The binder covered a loop-rich, largely hydrophobic surface of the target, a protein acetyllysine N-acetyltransferase from the PVC group, together with parts of the adjoining helices.

Target sequence (possibly one domain of the protein): MKTSPQDLTARLARAQRPVFLTGAGVSTESGIPDFRSPDGLYANGGGEWLFDIHAFRQDPSAFYRAARRLFDTLRQARPNPGHAAIAALSRRHGKAVSVVTQNIDVLHQQAGSPVVLPVHGTLETCTCQVCGAQMAGDGVWERVHAGEIPPRHECGGVLKPDIVFFGEALPVRVFAAAEDAIRAADLVVVAGTSLVVYPAAGLPGRRCHDCGLVIINRTPTDLDPEADLLFRDSTATVLAAAVEGLG

Starting minibinder, 71 residues: GDDDDAEEDKELLEMLQKQYISFMKRHRKEVKKIRKRGGKDAEEEIEEYGEQYSGPLSLMLQFIIALLKKQ

The predicted pose of the binder on its target:
Amino acid sequence: MKTSPQDLTARLARAQRPVFLTGAGVSTESGIPDFRSPDGLYANGGGEWLFDIHAFRQDPSAFYRAARRLFDTLRQARPNPGHAAIAALSRRHGKAVSVVTQNIDVLHQQAGSPVVLPVHGTLETCTCQVCGAQMAGDGVWERVHAGEIPPRHECGGVLKPDIVFFGEALPVRVFAAAEDAIRAADLVVVAGTSLVVYPAAGLPGRRCHDCGLVIINRTPTDLDPEADLLFRDSTATVLAAAVEGLG
Amino acid sequence: GDDDDAEEDKELLEMLQKQYISFMKRHRKEVKKIRKRGGKDAEEEIEEYGEQYSGPLSLMLQFIIALLKKQ
């Protein structure tokens, strides 16, 4: 079915509690990266140590040395028109928006979205591994960029980004809040995710019977047949145009 | 130098892509397996399985995308 952003505008105009379920596609403007099948070189877990919690605890300096350039690259990203459009629904149009995101970046927050639920962890904060003190991620990453490896809290404990490593639990309270937001939603907009990775992929199925479903993704999802509106276009383009239509 | 950084980024990208593909194949395979068994608990089992890997998968994907942007 062919749809236009004005169709989404109409749904957003009526919605009071829209929930946006977002993935990496909202941040990149590109489709899923082209991958080759591995030849098995790391099939035995040879590269898993980078995001393994036990490896981090044994040698946090090795983690930070290997990941520093990755984090620098990710932190250079800035919100795009899609992030801004979602934030404008709360800031300019009075909607009770919740953003449930699979992303670890802080672009929704930087765009001004007041409710962001990062169900797979976040770079927004770091936690001291000894005393549990939580600190703003930006300040800690500035220290890492300047060469403090590993970054330490004043108590002497190593700081860890609040991203979820292999061997760690997902943030239970954040996920519970995401489920509550979905159940209360009058519109769910899936943006920039193919809905493959559980448990997040199961969230749209928990919406109430009369809640609308919109999917914005360059590639198909298993939920496409349930969507009231389906877009194959750029998430930033669709969202910016739809929200622009609200005035 | 810049050439050394670019080569390190290529090596890291290749490693992350291999890991991501491997874990995504495992994830899809396990979800299909649980659904094939069926039963009233299938959805809960899928969610419990996914909780172990979904965070790191999101990490790997975002870093892969960031590295590809630099290329």

Binder helix 2 ran from target Y198 and P199, past target H120, to a nonpolar pocket lined by target F51, L70, F71 and L74. Helix 1 reached from target R69 across F35 to the target's V196–Y198 loop.

All structures and binding effects here are computed estimates, presumably reasonable, and none was measured. Each trial introduced mutations into the best design so far, called the reference, and was compared with it. Residues belong to the binder unless marked as the target's.

## Trial 1

E51K and L59T altered helix 2, where E51 lay against target L170 and P199, and L59 against target F51, I104 and I163. With both mutations, affinity was predicted to rise, and the variant became the reference. K51 kept the same neighbours, while the smaller, polar T59 lost target I163. The contacts did not explain the gain, and neither mutation was tested alone.

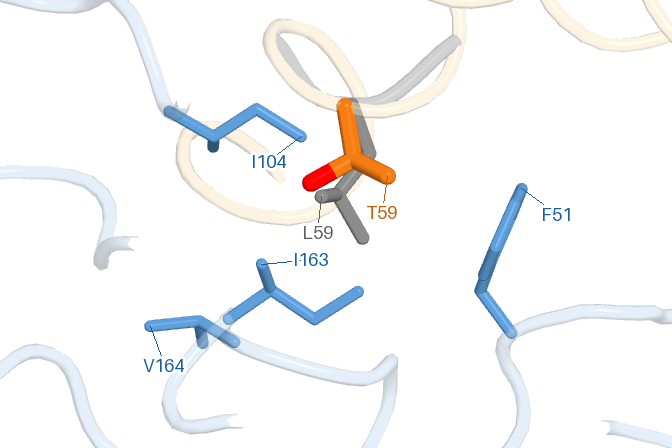
L59T beside target F51, I104 and I163, with the old side chain gray, the new one orange and target residues blue. Throughout, dashed lines are the polar contacts of just the one model drawn; some don't hold up in repeat predictions, and the text doesn't count them.

## Trial 2

R28D reversed the charge of a helix 1 residue that grazed target V196. In this binder it was modelled as a neutral change, and was not kept. D28 had no stable target partner, while S22 met target Y42. The arginine had probably contributed little.

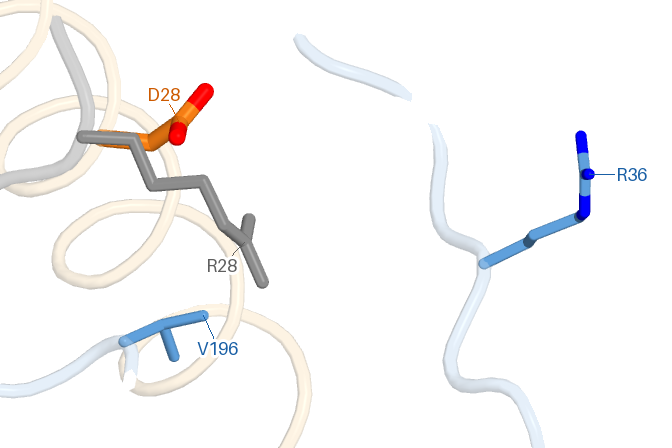
R28D with target R36 and V196.

## Trial 3

Y20F and R26L in helix 1 accompanied P56M in helix 2. Y20 rested on target F35, R26 had no lasting contact, and P56 sat against target V164, F165 and F166. The binding prediction was a large loss, and the reference stood. F20 only brushed target F35, and L26 remained unengaged. M56 reached target F51 and formed a backbone hydrogen bond with target V164, but F23 and M60 lost target F166. Replacing the compact proline may have disturbed this aromatic patch, although its effect was not isolated.

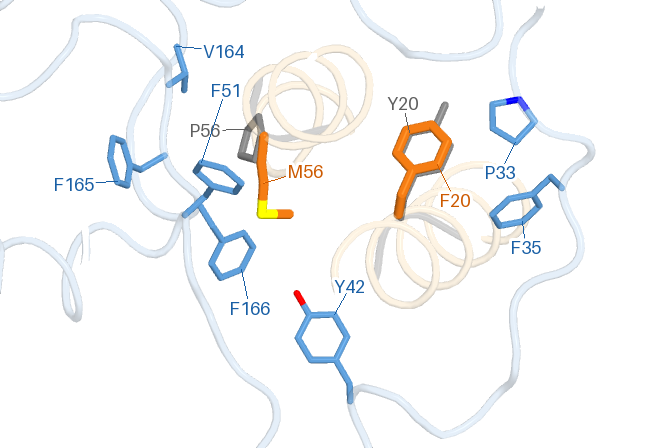
P56M and Y20F with target F35, F51 and V164–F166.

## Trial 4

L12K, G50Y and F63Y were combined. L12 in helix 1 touched target L70; in helix 2, G50 skimmed target Y198 and P199, and F63 occupied the nonpolar pocket. Modelled association deteriorated sharply, and the variant was dropped. The binder could not be placed with confidence, so its new contacts were unknown. A charge or hydroxyl against nonpolar side chains, or crowding at position 50, could each have contributed.

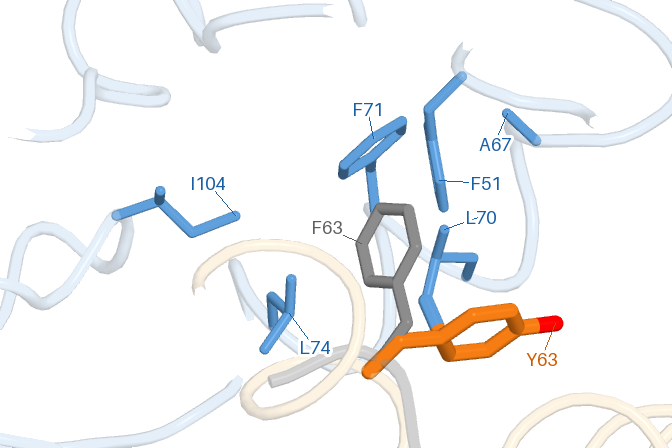
F63Y with target F51, L70, F71 and L74.

## Trial 5

F63L replaced the aromatic ring lying among target F51, L70, F71 and L74. This variant was predicted to bind better and became the reference. L63 retained all these partners, and T59 gained target F71. Leucine's shape probably suited the pocket better, keeping it filled with hydrocarbon while letting the neighbouring helical turn settle in.

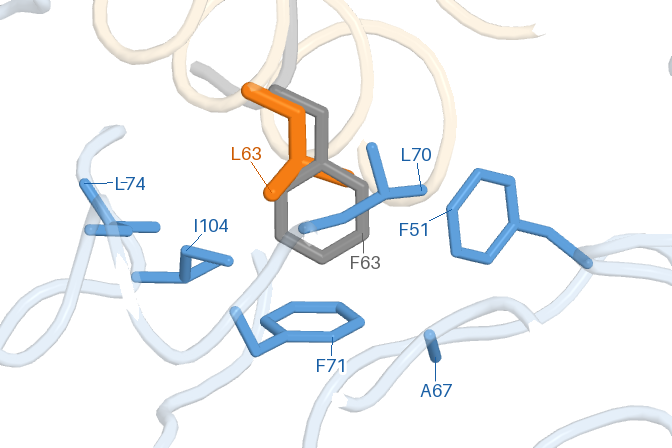
F63L with target F51, L70, F71 and L74.

## Trial 6

I46V and S54A trimmed helix 2 residues that touched target Y198 and H120, respectively. In a binder carrying both, affinity was expected to hold steady, and the reference stayed. V46 still met target Y198, A54 added target L170, and H27 packed against target V196. These additions were apparently minor, or were offset by the shorter valine.

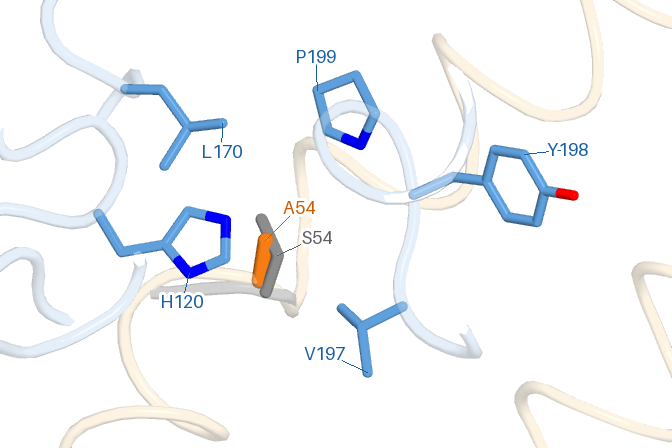
S54A with target H120 and L170.

## Trial 7

S54A was next combined with L12N and E47D. S54 adjoined target H120, L12 now only grazed target A66, and E47 in helix 2 touched target P199 and formed a salt bridge with target R206. Introduced together, the mutations were a predicted improvement, and all were carried forward. N12 met target L70, and D47 preserved the glutamate's contacts. A54 added target L170 and a backbone hydrogen bond to target H120. Alanine may have let the helix sit closer, but no single mutation could be credited.

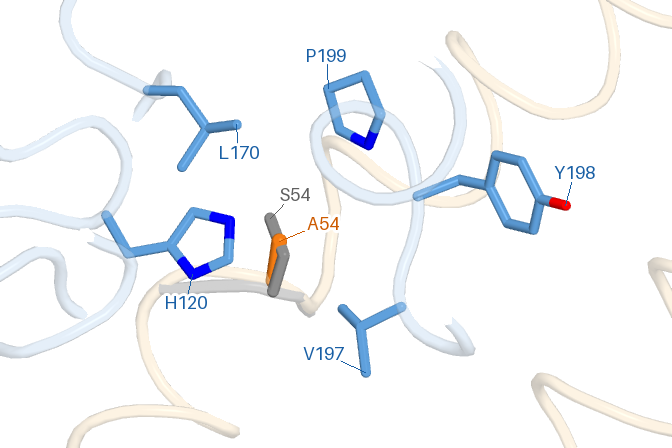
S54A with target H120, L170 and V197–P199.

## Trial 8

Q19L, D47E and I65V spanned both helices. Q19 touched target W49, D47 target P199 and R206, and I65 target P33. The computed verdict was no change, leaving the reference in place. L19 shifted to target G47, E48 and F51, E47 kept the salt bridge, and V65 only brushed target A24 and T28. Either acidic side chain seemed able to reach target R206.

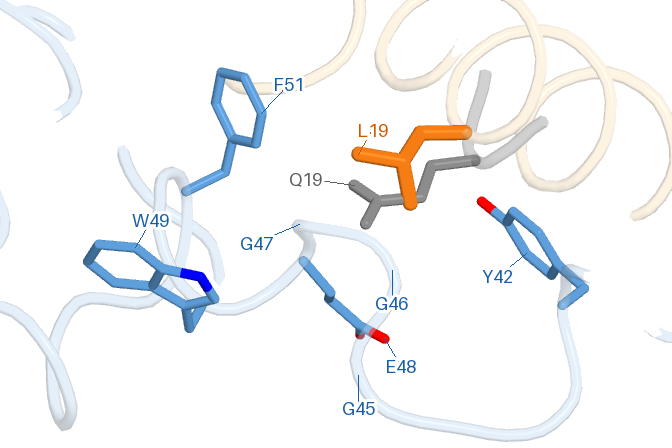
Q19L with target G47, E48, W49 and F51.

## Trial 9

S22K placed a positive charge at a helix 1 position with no consistent target contact. With it, modelled association seemed to hold, and the mutation was not adopted. K22 formed a salt bridge with target E48. The pairing may have merely repaid the cost of desolvating and ordering the lysine.

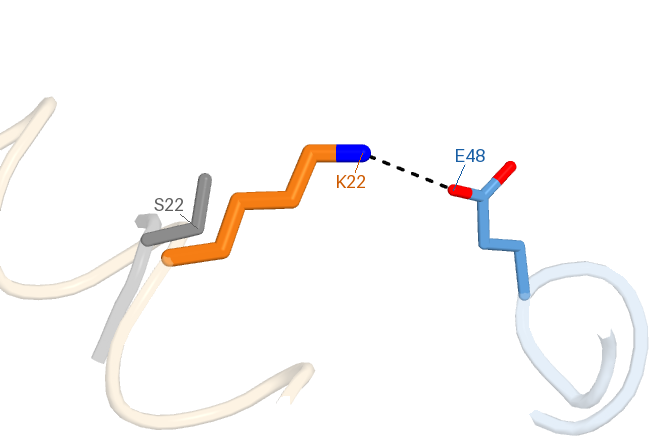
S22K with target E48.

## Trial 10

I46V and G50S changed successive turns of helix 2, where I46 leaned on target Y198 and G50 lightly touched target Y198 and P199. With this pair present, affinity was predicted to fall, so the reference remained. Both new residues contacted target Y198, but H27 lost its hydrogen bonds to the backbone of target V196 and Y198. Because I46V had been tolerated alongside S54A, serine was the likelier cause.

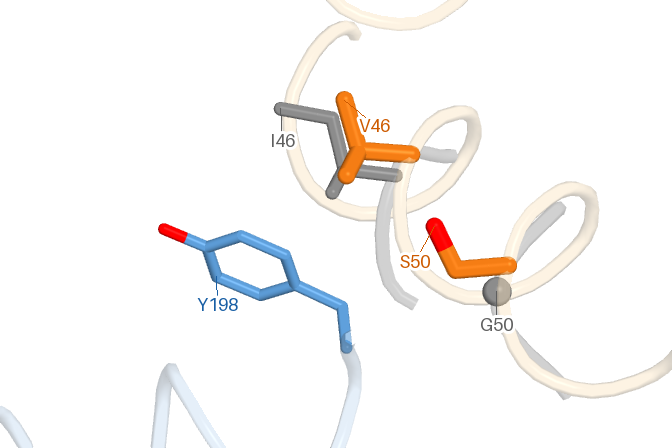
I46V and G50S with target Y198.

## Trial 11

Y20L, H27Y and E43W were tested together. Y20 contacted target F35, H27 hydrogen-bonded to the target's V196–Y198 loop, and E43 in helix 2 grazed target Y198. The set was a major setback for predicted binding and was discarded. L20 kept its partner, Y27 kept the hydrogen bonds, and W43 lay against target Y198. However, M24 and V31 lost the loop, suggesting that the larger rings had displaced helix 1.

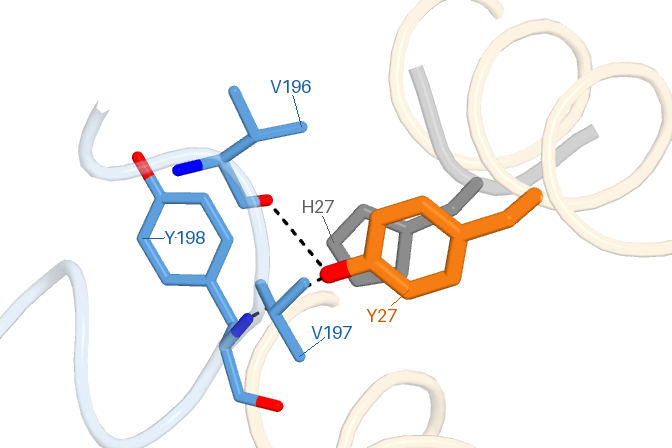
H27Y with target V196, V197 and Y198.

## Trial 12

E43M, A54Q and P56Y all lay in helix 2. E43 bordered target Y198, A54 met target H120 and L170, and P56 covered target V164–F166. The computed result was a large loss, and none was retained. M43 and Q54 both packed against target Y198, whereas Y56 exchanged target V164 and F165 for target F51, and F23 lost target F166. Added bulk at positions 54 and 56 plausibly spoiled a close fit.

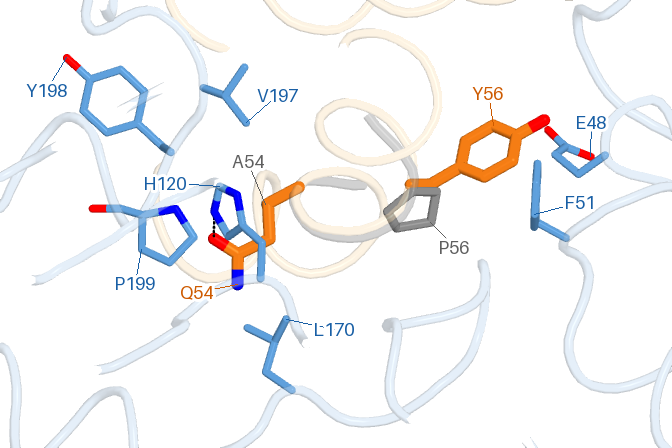
A54Q and P56Y with target F51, H120, L170 and Y198.

## Trial 13

G50S alone added a side chain where glycine skimmed target Y198 and P199. Association appeared to deteriorate in the model, and the reference was kept. S50 pressed against target Y198, while H27 lost both its packing and its hydrogen bond to that residue. G50S could therefore account for the loss in trial 10, probably because the loop left little room for a side chain.

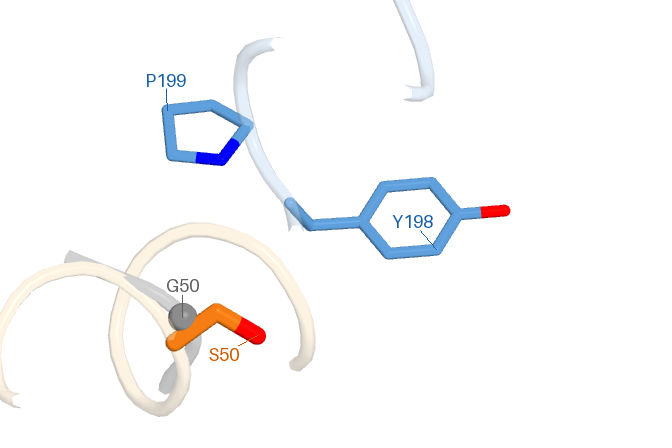
G50S with target Y198 and P199.

## Trial 14

A54H, L61W and L63V altered helix 2. A54 faced target H120 and L170, L61 touched target A24 and I32, and L63 filled the nonpolar pocket. This variant was predicted to bind far worse and was set aside. H54 added target V197, W61 lost target A24, and V63 lost target F51 and L74. Y20 and I64 also left target F35. Crowding by the rings and underfilling by valine were both plausible causes.

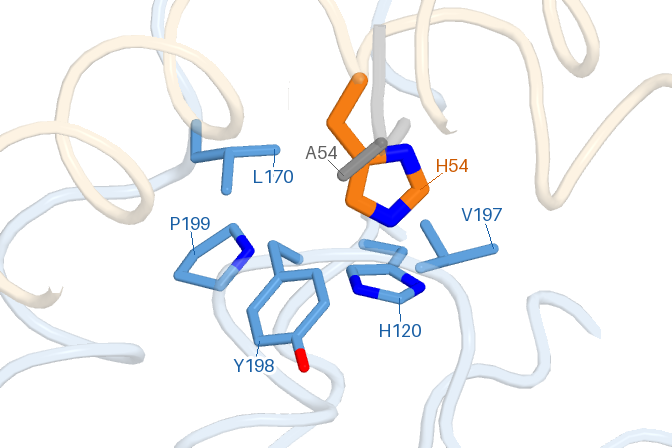
A54H with target H120, L170 and V197.

## Trial 15

H27N and I46M replaced the histidine bonded to the backbone of target V196 and Y198, and the isoleucine resting on that tyrosine. For a binder carrying them, affinity was expected to stay level, and the reference was unchanged. N27 bonded only to target V196, and M46 kept target Y198. New salt bridges, from R35 to target D222 and from E43 to target R206, may have compensated for the reduced hold on the loop.

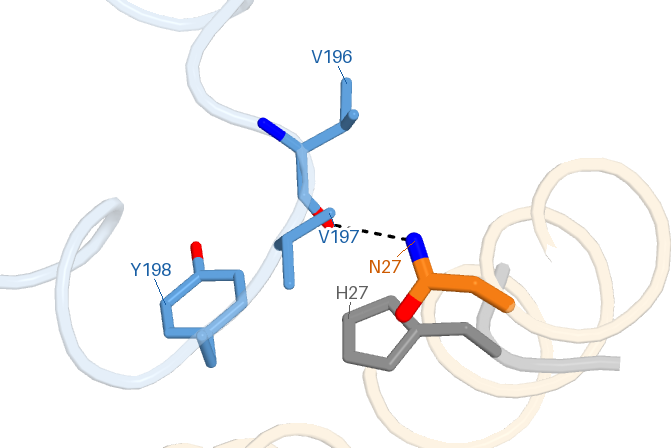
H27N with target V196, V197 and Y198.

## Trial 16

F23Y added a hydroxyl to a helix 1 ring touching target W49 and F166. In this binder it was computed to be neutral, and was not carried forward. Y23 kept only target F166, while L16 gained target F51 and L67 gained target L70. Small packing changes presumably balanced out.

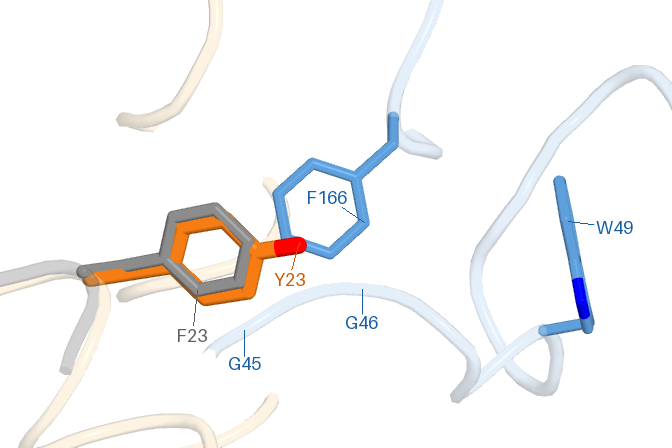
F23Y with target W49 and F166.

## Trial 17

Q19I replaced the helix 1 glutamine beside target W49 with a branched, nonpolar residue. The binding prediction was no change, and the reference stood. I19 contacted target G47 and E48 instead. Taken with trial 8, this suggested a permissive position where extra hydrophobicity brought little benefit.

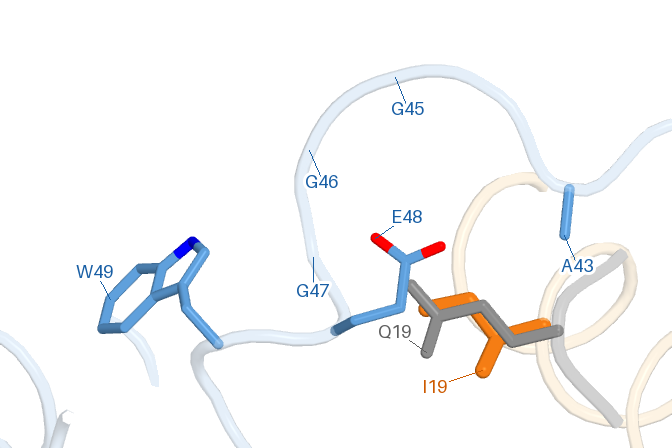
Q19I with target G47, E48 and W49.

## Trial 18

L16M and A54K were paired. L16 in helix 1 made glancing contact with target F51, and A54 sat against target H120 and L170. Modelled association deteriorated greatly, and the pair was rejected. M16 packed against target F51 and L70. K54 kept its neighbours but lacked the backbone hydrogen bond to target H120, and P56 lost target V164 and F165. A long, charged residue in a tight site was the likelier cause, although it was not tested alone.

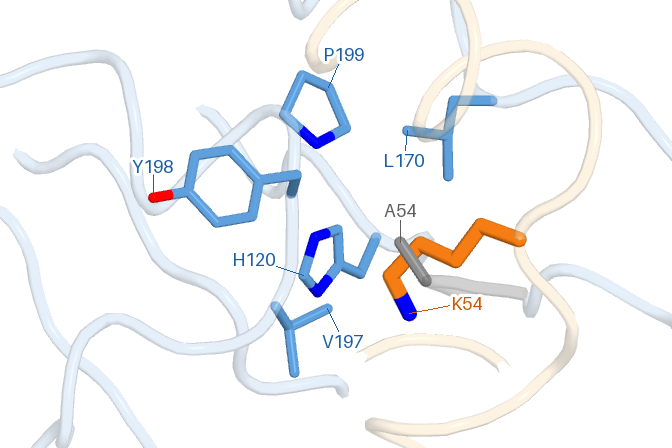
A54K with target H120 and L170.

## Final design and target preferences

The best design came from trial 7. It carried L12N, E47D, E51K, S54A, L59T and F63L, and was predicted to bind far better than the start, with a confidently modelled interface.

Final sequence: GDDDDAEEDKENLEMLQKQYISFMKRHRKEVKKIRKRGGKDAEEEIDEYGKQYAGPLSTMLQLIIALLKKQ

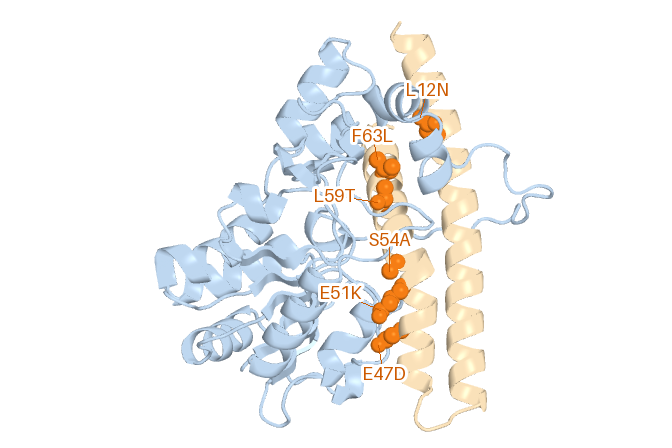
The final complex, with the target pale blue, the binder pale orange and side chains differing from the start as orange spheres.

The predictions favored a closely seated helix 2. The clearest preference was for leucine over phenylalanine at position 63, in the target's nonpolar pocket. Glycine was preferred at 50, and the better designs had alanine or serine at 54 and proline at 56, against target H120 and V164–F166, respectively. K51 and T59 were favored as a pair. S58 and Q62, never varied, supplied hydrogen bonds to target Q102, I104, D105 and H120.

Around this core, the favored designs kept an acidic residue at 47 for target R206 and a hydrogen-bonding side chain at 27 for the target's V196–Y198 loop. They also had aromatic rings at 20 and 23 for target F35 and F166, leucine at 61 for target A24 and I32, and N-terminal acidic residues near target R69. Changes at 19, 22 and 28 made little predicted difference.

The predictions argued against even serine at 50. They also disfavored bulky residues at 54 and 56, tryptophan at 61, and valine or tyrosine at 63, although these were seen only alongside other mutations.